# Nanobody edits against an extradiol dioxygenase LigA domain protein

The target is an extradiol ring-cleavage dioxygenase LigAB LigA subunit domain-containing protein from Chloroflexota.

Target sequence: MSVYAIHKLLWLSEEDSEFRARLQSDPEEAMKGFAFTAEEVQALRNGDVHTLHQWGVSNFLMRVMPMHGLFGMTNETYRERIGKESPRLQV

Starting nanobody (VHH) binder, numbered sequentially: QVQLQESGGGLVQAGGSLRLSCAASGYTFSSASNGWYRQAPGKEREFVAAIDSDGVIFYADSVKGRFTISRDNAKNTVYLQMNSLKPEDTAVYYCAAIPSEYDPDLYWGQGTQVTVSS

Computed backbone of the complex, before any changes:
């Protein structure tokens, strides 16, 4: 399983202010530029950091979701959703 | 109580190398993610490199191939080896930590100056 596209989207949201604004205002359109599976789109759309963490998405990149309000995330929803028993999937 | 102390910054000529260290305390180092950010004068702080608790590493495109992040769990220390330095690498470098994989809170060190002269 590769999380590269998810990492790239999150990295761009920090590096590229125009992409970040587009992701904040029209996340569905912004995601179309990536080769996401339906499961990946659903996890991002729902701010499902539990599943993203299980897939191996880096904490440093996932933190940008609440930092910039991506997909409606806040620090509080991040803490609620991530789950204390959210082990990473084997690679 | 989280404490991050950077060291190893300084003045170096272009093409040279520096190794930054960040000594960490106040959290379970082996369970945490650590990284480096930098901030040049008049610019926003930007991501450089990170290593998570599973040893997964990623780099900003601008430093990939030149910088290497590593860590030593026995010493509670994260390192940034910087090779082939360029004047545009001049910045204050900050060690950063996310002590818990279950919490988005990020902690910063005081920063160490790296100056690359031509």
């Amino acid at each position: 399983m590769s999380v590269y596209a998810i990492h790239k989207l999150l990295w761009l949201s920090e590096e590229d202010s125009e992409f970040r604004a587009r992701l904040q205002s029209d996340p569905e359109e912004a995601m179309k530029g990536f080769a996401f599976t339906a499961e990946e789109v659903q996890a991002l759309r729902n701010g499902d950091v539990h599943t993203l963490h299980q897939w191996g998405v880096s904490n440093f990149l996932m933190r940008v979701m609440p930092m910039h309000g991506l997909f409606g995330m806040t620090n509080e929803t991040y803490r609620e959703r991530i789950g204390k028993e959210s082990p990473r999937l084997q690679v | 109580q989280v404490q991050l102390q950077e060291s190893g910054g300084g003045l170096v000529q272009a093409g040279g190398s520096l190794r930054l260290s960040c000594a960490a305390s106040g959290y379970t180092f082996s369970s945490a993610s650590n990284g480096w950010y930098r901030q040049a004068p008049g610019k926003e702080r930007e991501f450089v490199a990170a290593i998570d608790s599973d040893g997964v590493i990623f780099y900003a495109d601008s430093v990939k191939g030149r910088f290497t992040i590593s860590r030593d769990n026995a010493k509670n220390t994260v390192y940034l080896q910087m090779n082939s330095l360029k004047p545009e690498d001049t910045a204050v470098y900050y060690c950063a930590a996310i002590p818990s994989e279950y919490d988005p809170d990020l902690y910063w060190g005081q920063g160490t100056q790296v100056t690359v002269s031509s």

Every effect described here rests on computed structures and a computed assessment of their interfaces, not on measurement.

## CDR3 and neighbouring loops

The I98Q/P104L candidate was predicted to bind better than the starting design and became the reference, the design on which further edits were made. In CDR3, I98 had lain against target N59, F60 and R63; glutamine stayed against F60 and hydrogen-bonded to N59. L104 kept the proline's contacts with target N75, Y78 and R79 and also reached R63 and P66. These gains may have outweighed the loss of salt bridges from binder D103 and D105 to target R79, although neither edit was tested alone.

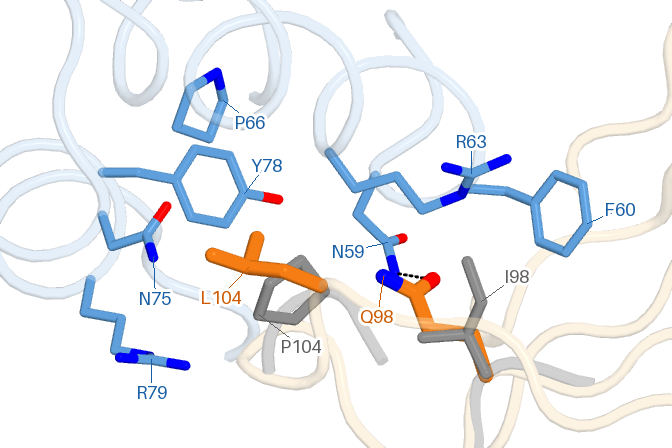
I98Q/P104L near target N59, F60, P66 and Y78, with the old binder overlaid on the new pose, old side chains in gray, new ones in orange and target residues in blue. Here and below, any dashes link polar atoms that lie close in one sampled model; the description keeps to bonds found in a majority of the models.

With S33R/F58L, the candidate ranked far worse and was discarded. Binder S33 in CDR1 had touched target F60, while F58 in CDR2 had covered target H7, S58, F60 and L61. The variant could not be placed reliably on the target. A long arginine may have crowded F60, but its effect could not be separated from that of the leucine.

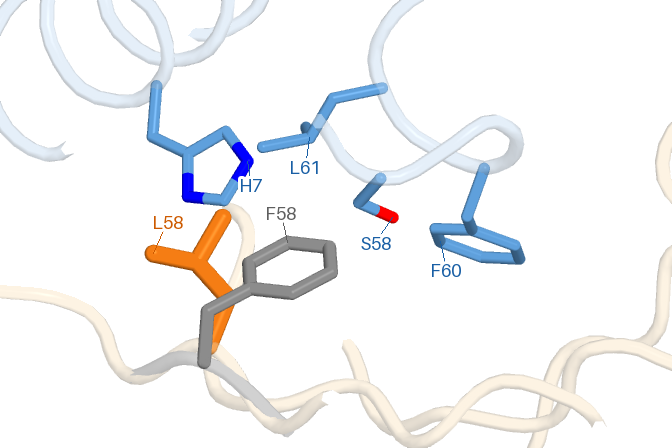
F58L with target H7, S58, F60 and L61.

A96M/D103L, both in CDR3, was expected to reduce affinity greatly and was not kept. Methionine rested on target F60, which alanine had only grazed, and L103 made no lasting contact where aspartate had brushed target R63. The binder shifted, losing hydrogen bonds from its framework residues Y37 and F47 to target E14 and E15. Extra bulk beside F60 may have displaced it.

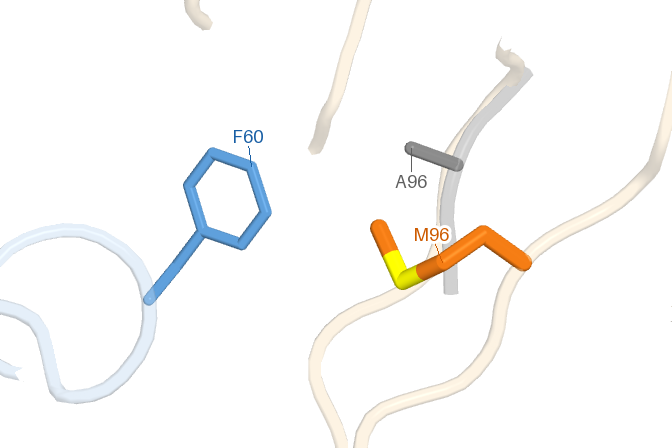
A96M beside target F60.

## CDR1 and CDR2

I57T left the ranking essentially unchanged, and the reference stayed. Neither side chain at this CDR2 position made sustained contact with the target, which probably explains why a polar residue could replace a hydrophobic one.

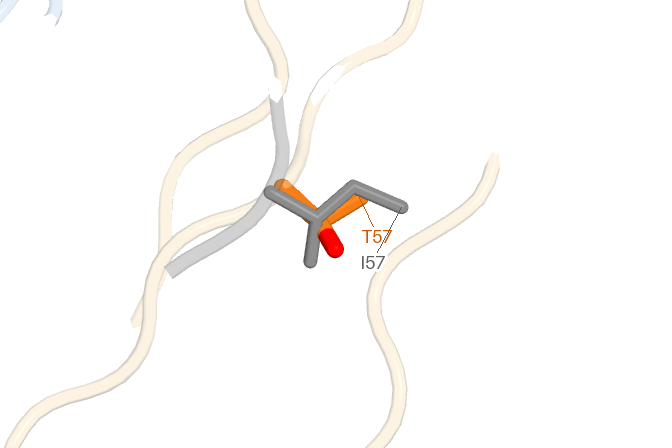
I57T, with no target residue near enough to be drawn.

The S31T/S33D/D54G candidate ranked better and became the reference. T31 gave up a marginal contact with target K84, and D33 lay against target F60 as serine had. Glycine at CDR2 position 54 removed a hydrogen bond to target H53 and a salt bridge to R88. Elsewhere, binder E44 paired with target R20, and binder D61 settled against target Y4 and W11. As the edited residues gained no contacts, the benefit may have come from a reseating of the framework.

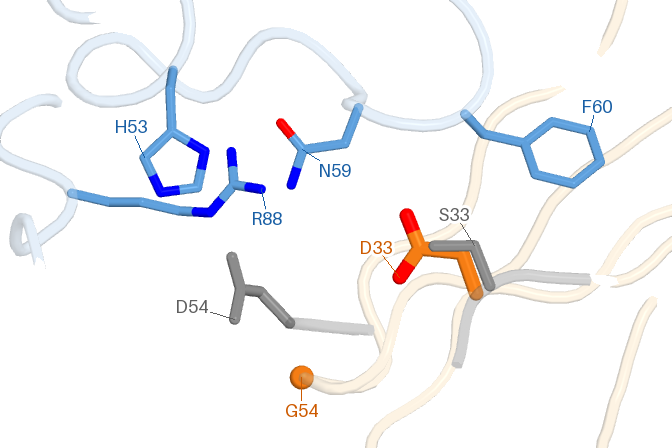
S33D/D54G with target H53, N59, F60 and R88.

F58A was expected to enhance affinity and was carried forward. The phenylalanine had touched target H7 and S58, whereas alanine touched only H7. Binder V56 now met target G56 and S58, and the backbone of binder F47 regained its hydrogen bond to target E15, although the salt bridge from binder E44 was lost. Removing the ring probably let CDR2 sit closer to the target loop.

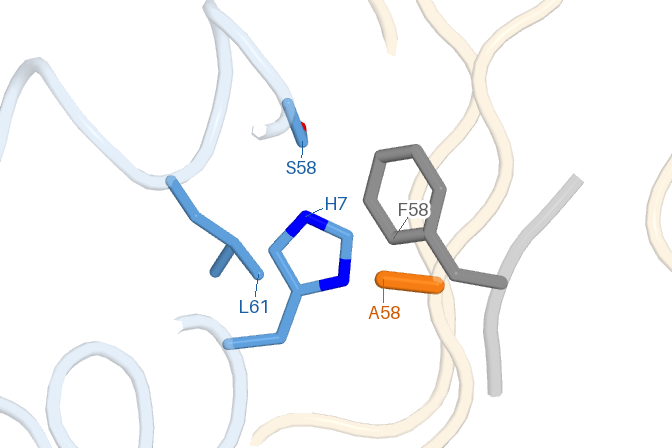
F58A with target H7, S58 and L61.

## Loops around target F60 and R79

The CDR3 candidate Y102K/L104R was predicted to bind far worse and was rejected. Y102 had lain against target R79 and G83, hydrogen-bonding to R79 through its backbone, and L104 had covered target P66, N75 and Y78. No dependable binding mode emerged. Added positive charge near R79 and the loss of hydrophobic cover were both plausible causes.

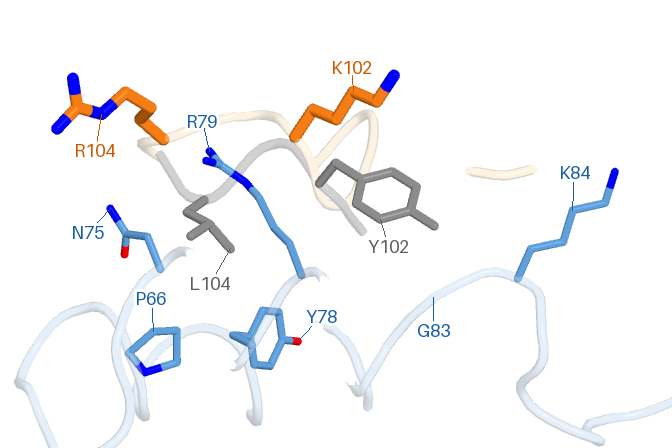
Y102K/L104R overlaid on the reference pose, with target P66, N75, Y78 and R79.

N34T/V56T/L106F ranked worse, so the reference was retained. Binder position 34 remained at the fringe of target F60, and F106 touched target F60 and R63 just as leucine had. Threonine at 56 kept the valine's contact with target S58 but lost G56. A more polar residue may have suited that loop less well, though the other edits could also have contributed.

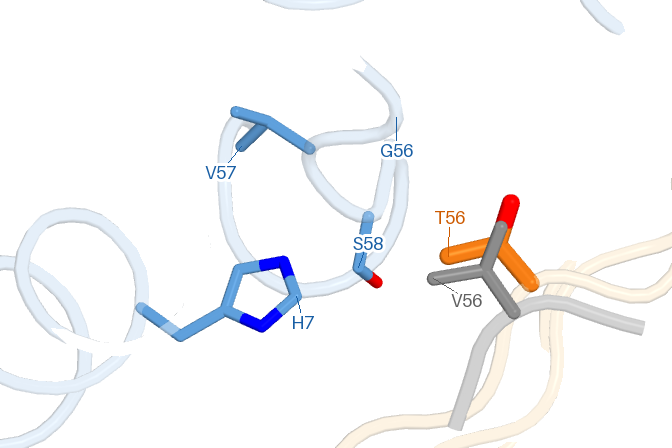
V56T with target H7, G56, V57 and S58.

For D52I, a large reduction in affinity was expected, and the edit was dropped. The CDR2 aspartate had only skirted target S58, N59 and R88, yet with isoleucine the complex could not be modelled with confidence. Such light contacts did not explain the size of the effect. A branched hydrocarbon may have been a poor match for these polar, positively charged surroundings, or it may have altered the loop.

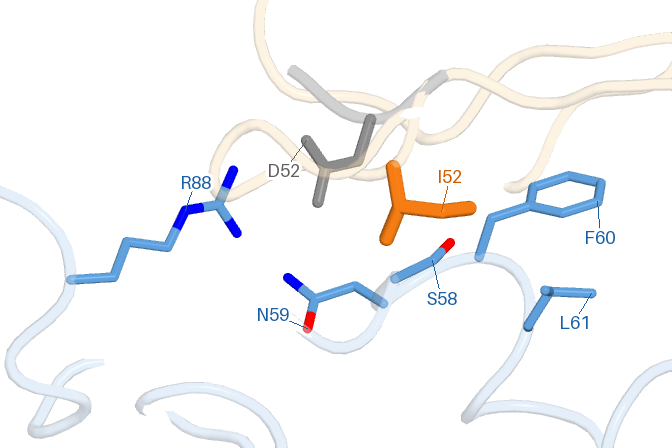
D52I overlaid on the reference pose, with target S58, N59 and R88.

A96E ranked far worse and was also set aside. The alanine had sat just within reach of target F60, and glutamate left the binder without a reliable placement. Taken with the earlier candidate containing methionine here, this suggested little room for a long side chain. Burying a charge beside the aromatic ring may have added to the cost.

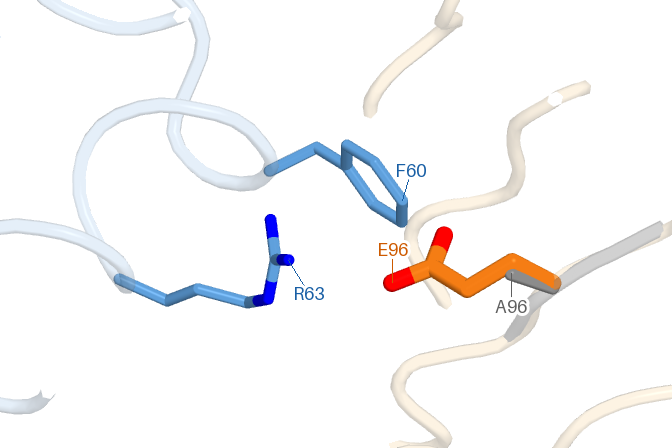
A96E overlaid on the reference pose, with target F60 and R63.

The D33E/Y102P/L104G candidate was predicted to bind much worse and was not adopted. It altered the binder residues facing target F60, R79 and the P66/N75/Y78 patch all at once, and no trustworthy complex resulted. Glycine removed the side chain covering that patch, proline could have reshaped CDR3, and glutamate lengthened a residue already against F60. Their individual shares remained unknown.

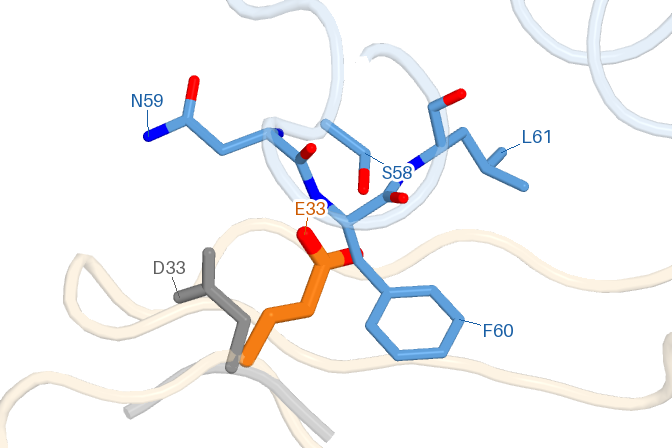
D33E overlaid on the reference pose, with target S58, N59, F60 and L61.

A58F/Q98I/L104P, which restored starting residues, ranked far worse and was discarded. F58 again touched target S58 as well as H7, while binder V56 lost target G56 and S58. I98 lay on target F60, whereas glutamine had by then settled against R63. P104 touched target R79 but no longer P66 or M67's neighbourhood on that helix. The binder moved, and a recovered salt bridge from its D103 to target R79 did not compensate. The result supported the earlier edits as a group.

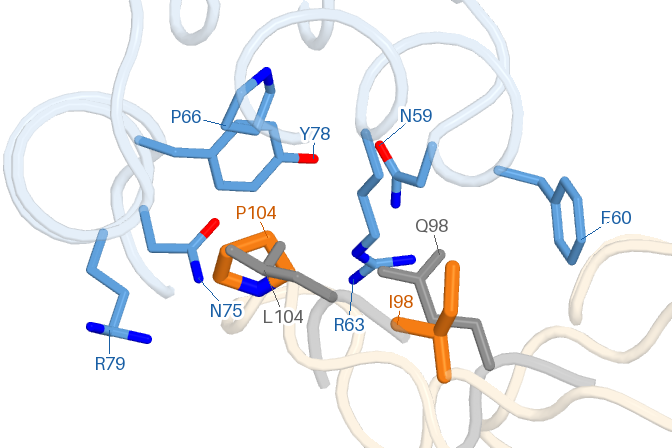
Q98I/L104P with target F60, R63, P66, Y78 and R79.

## Loops around target N59 and K84

D33S was expected to leave affinity about the same, and D33 was retained. Serine preserved the contact with target F60 and added a hydrogen bond to N59, while binder Q98 lost target R63. Either short polar residue therefore seemed acceptable, and the earlier gain from S31T/S33D/D54G probably did not depend on the aspartate.

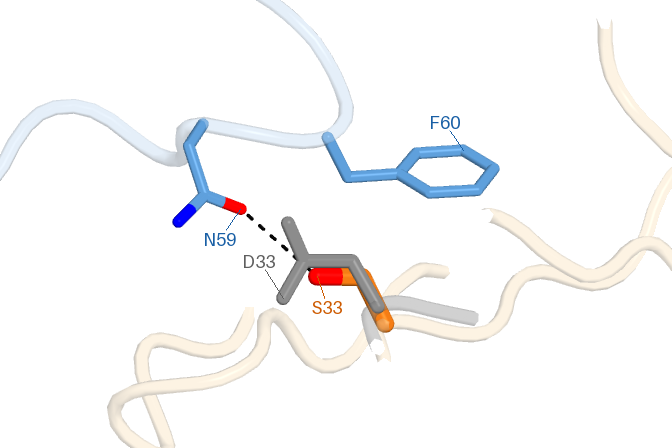
D33S with target N59 and F60.

The A32Y candidate was predicted to bind better and became the reference. Neither alanine nor tyrosine at this CDR1 position made persistent contact with the target. However, binder D33 and D52 now rested against target N59, and binder D61 against target Y4. The effect was presumably indirect, perhaps because the ring supported a loop shape that positioned its neighbours.

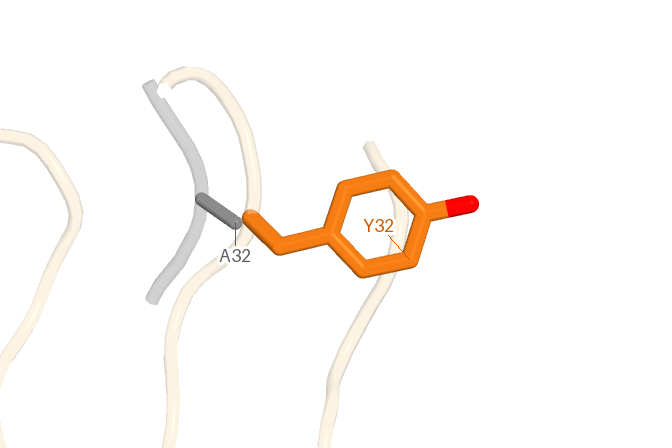
A32Y, with no target residue close enough to be shown.

With A50L, the candidate ranked worse and was not kept. Alanine in CDR2 had touched only target F60, and leucine extended to S58 and L61 as well. At the same time, binder D33 lost its contact with target N59 and its salt bridge to K84, and binder D52 lost a hydrogen bond to the N59 backbone. The larger residue may have wedged these polar partners apart.

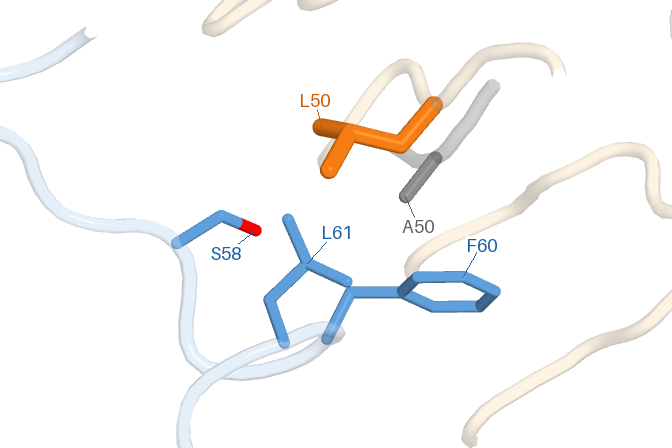
A50L with target S58, F60 and L61.

V56S/E101P was expected to reduce affinity, and the reference stood. Serine exchanged the valine's packing against target S58 and R88 for hydrogen bonds to the backbone of target G56 and S58. In CDR3, E101 had lain along target Y78 and R79, with a backbone hydrogen bond to R79; proline touched only I82. Binder D52 also lost its salt bridge to target R88. The new hydrogen bonds apparently did not offset these losses, which could not be assigned to one edit.

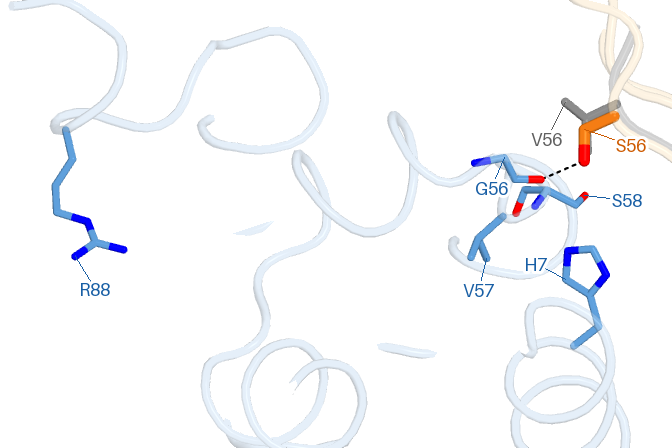
V56S with target G56, S58 and R88.

S53Q ranked about level with the reference and was not carried forward. Serine in CDR2 had scarcely reached target K84, whereas glutamine lay against it and hydrogen-bonded to target E85. Such a bond may have been worth little because it only replaced interactions with water.

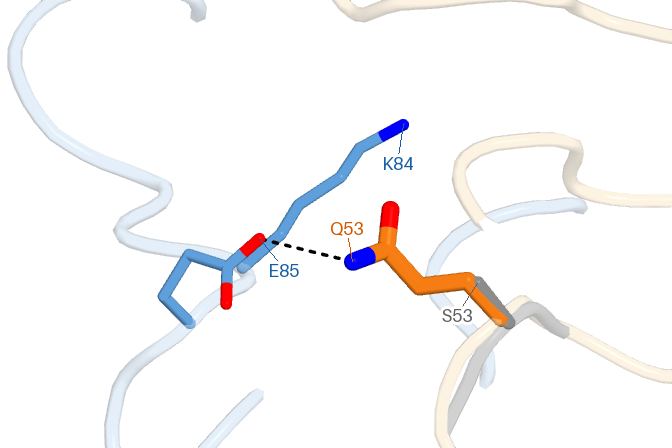
S53Q with target K84 and E85.

The D33Y/D52Y/V56Y candidate was predicted to bind far worse and was rejected. Binder D33 and D52 had both contacted target N59 and formed salt bridges with target K84 and R88, respectively, while V56 had rested on target S58 and R88. No credible arrangement of the complex was found. The tyrosines removed the complementary charges and probably overfilled a region suited to short side chains.

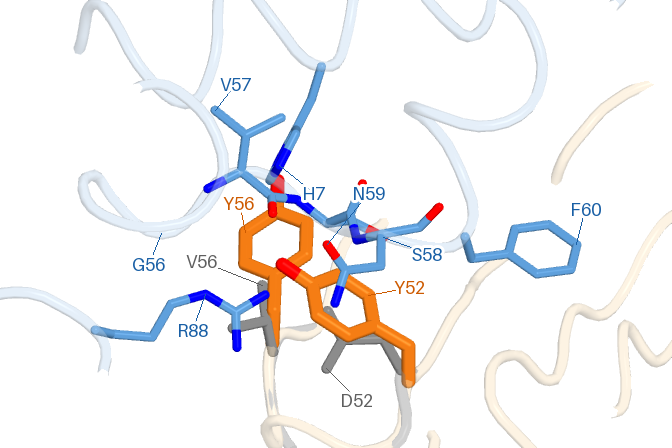
D52Y/V56Y overlaid on the reference pose, with target G56, S58, N59 and R88.

E101V ranked worse, leaving the reference in place. Valine touched target N59 and I82 but lacked the glutamate's packing on Y78 and R79 and its backbone hydrogen bond to R79. Binder D33 and D52 also slipped away from target N59. Since proline here had likewise lost Y78 and R79, the long acidic side chain may have helped hold CDR3 along that helix.

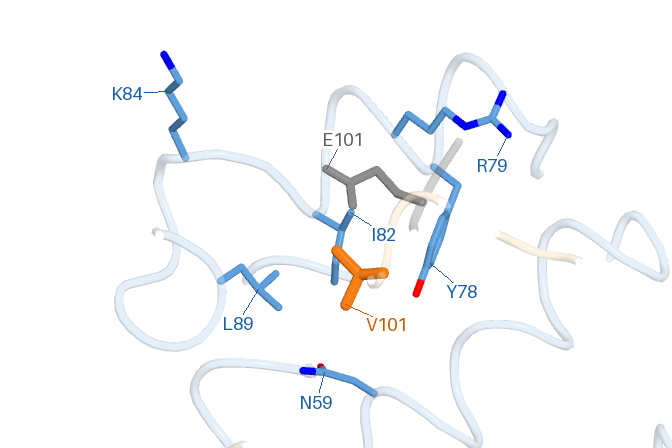
E101V with target N59, Y78, R79 and I82.

## The assembled interface

The best design was the A32Y candidate, which carried S31T/A32Y/S33D/D54G/F58A/I98Q/P104L relative to the start. It ranked far better than the starting nanobody, and its interface was predicted with confidence.

Final sequence: QVQLQESGGGLVQAGGSLRLSCAASGYTFSTYDNGWYRQAPGKEREFVAAIDSGGVIAYADSVKGRFTISRDNAKNTVYLQMNSLKPEDTAVYYCAAQPSEYDLDLYWGQGTQVTVSS

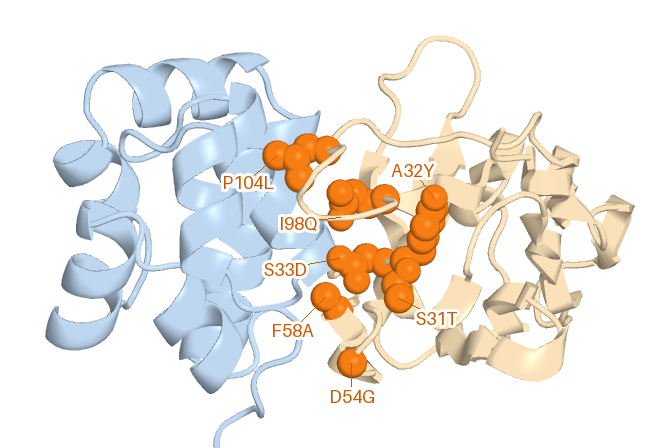
The whole final complex, with the target in pale blue, the binder in pale orange and side chains that differ from the start as orange spheres.

The predictions favor a binder that surrounds target F60 without crowding it. Binder D33, Y37, A50 and L106 formed that enclosure, with aspartate or serine acceptable at 33 and alanine preferred at 50 and nearby 96. In CDR2, they favor aspartate at 52 facing target N59 and R88, and a small residue at 58 that lets V56 reach the target loop. Tyrosine at binder position 32 appeared to help indirectly.

In CDR3, the favored combination placed Q98 against target R63, E101 and Y102 along target R79, and hydrophobic L104 over target P66, M67, N75 and Y78. The evidence for 98, 102 and 104 came only from combined edits. The unedited framework also carried part of the modelled interface: binder Y37 hydrogen-bonded to target E14 and R63, binder F47 lay on target W11 and L61, and binder D61 engaged target Y4, K8 and W11.

The predictions argue against longer side chains at binder positions 50 and 96, a bulky ring at 58, and hydrophobic replacements for D52 or E101. Less certainly, they disfavor large residues at 33, polar ones at 56 and added positive charge at 102 and 104. New contacts at an edited residue were no guarantee of better predicted binding, particularly when neighbouring residues lost theirs.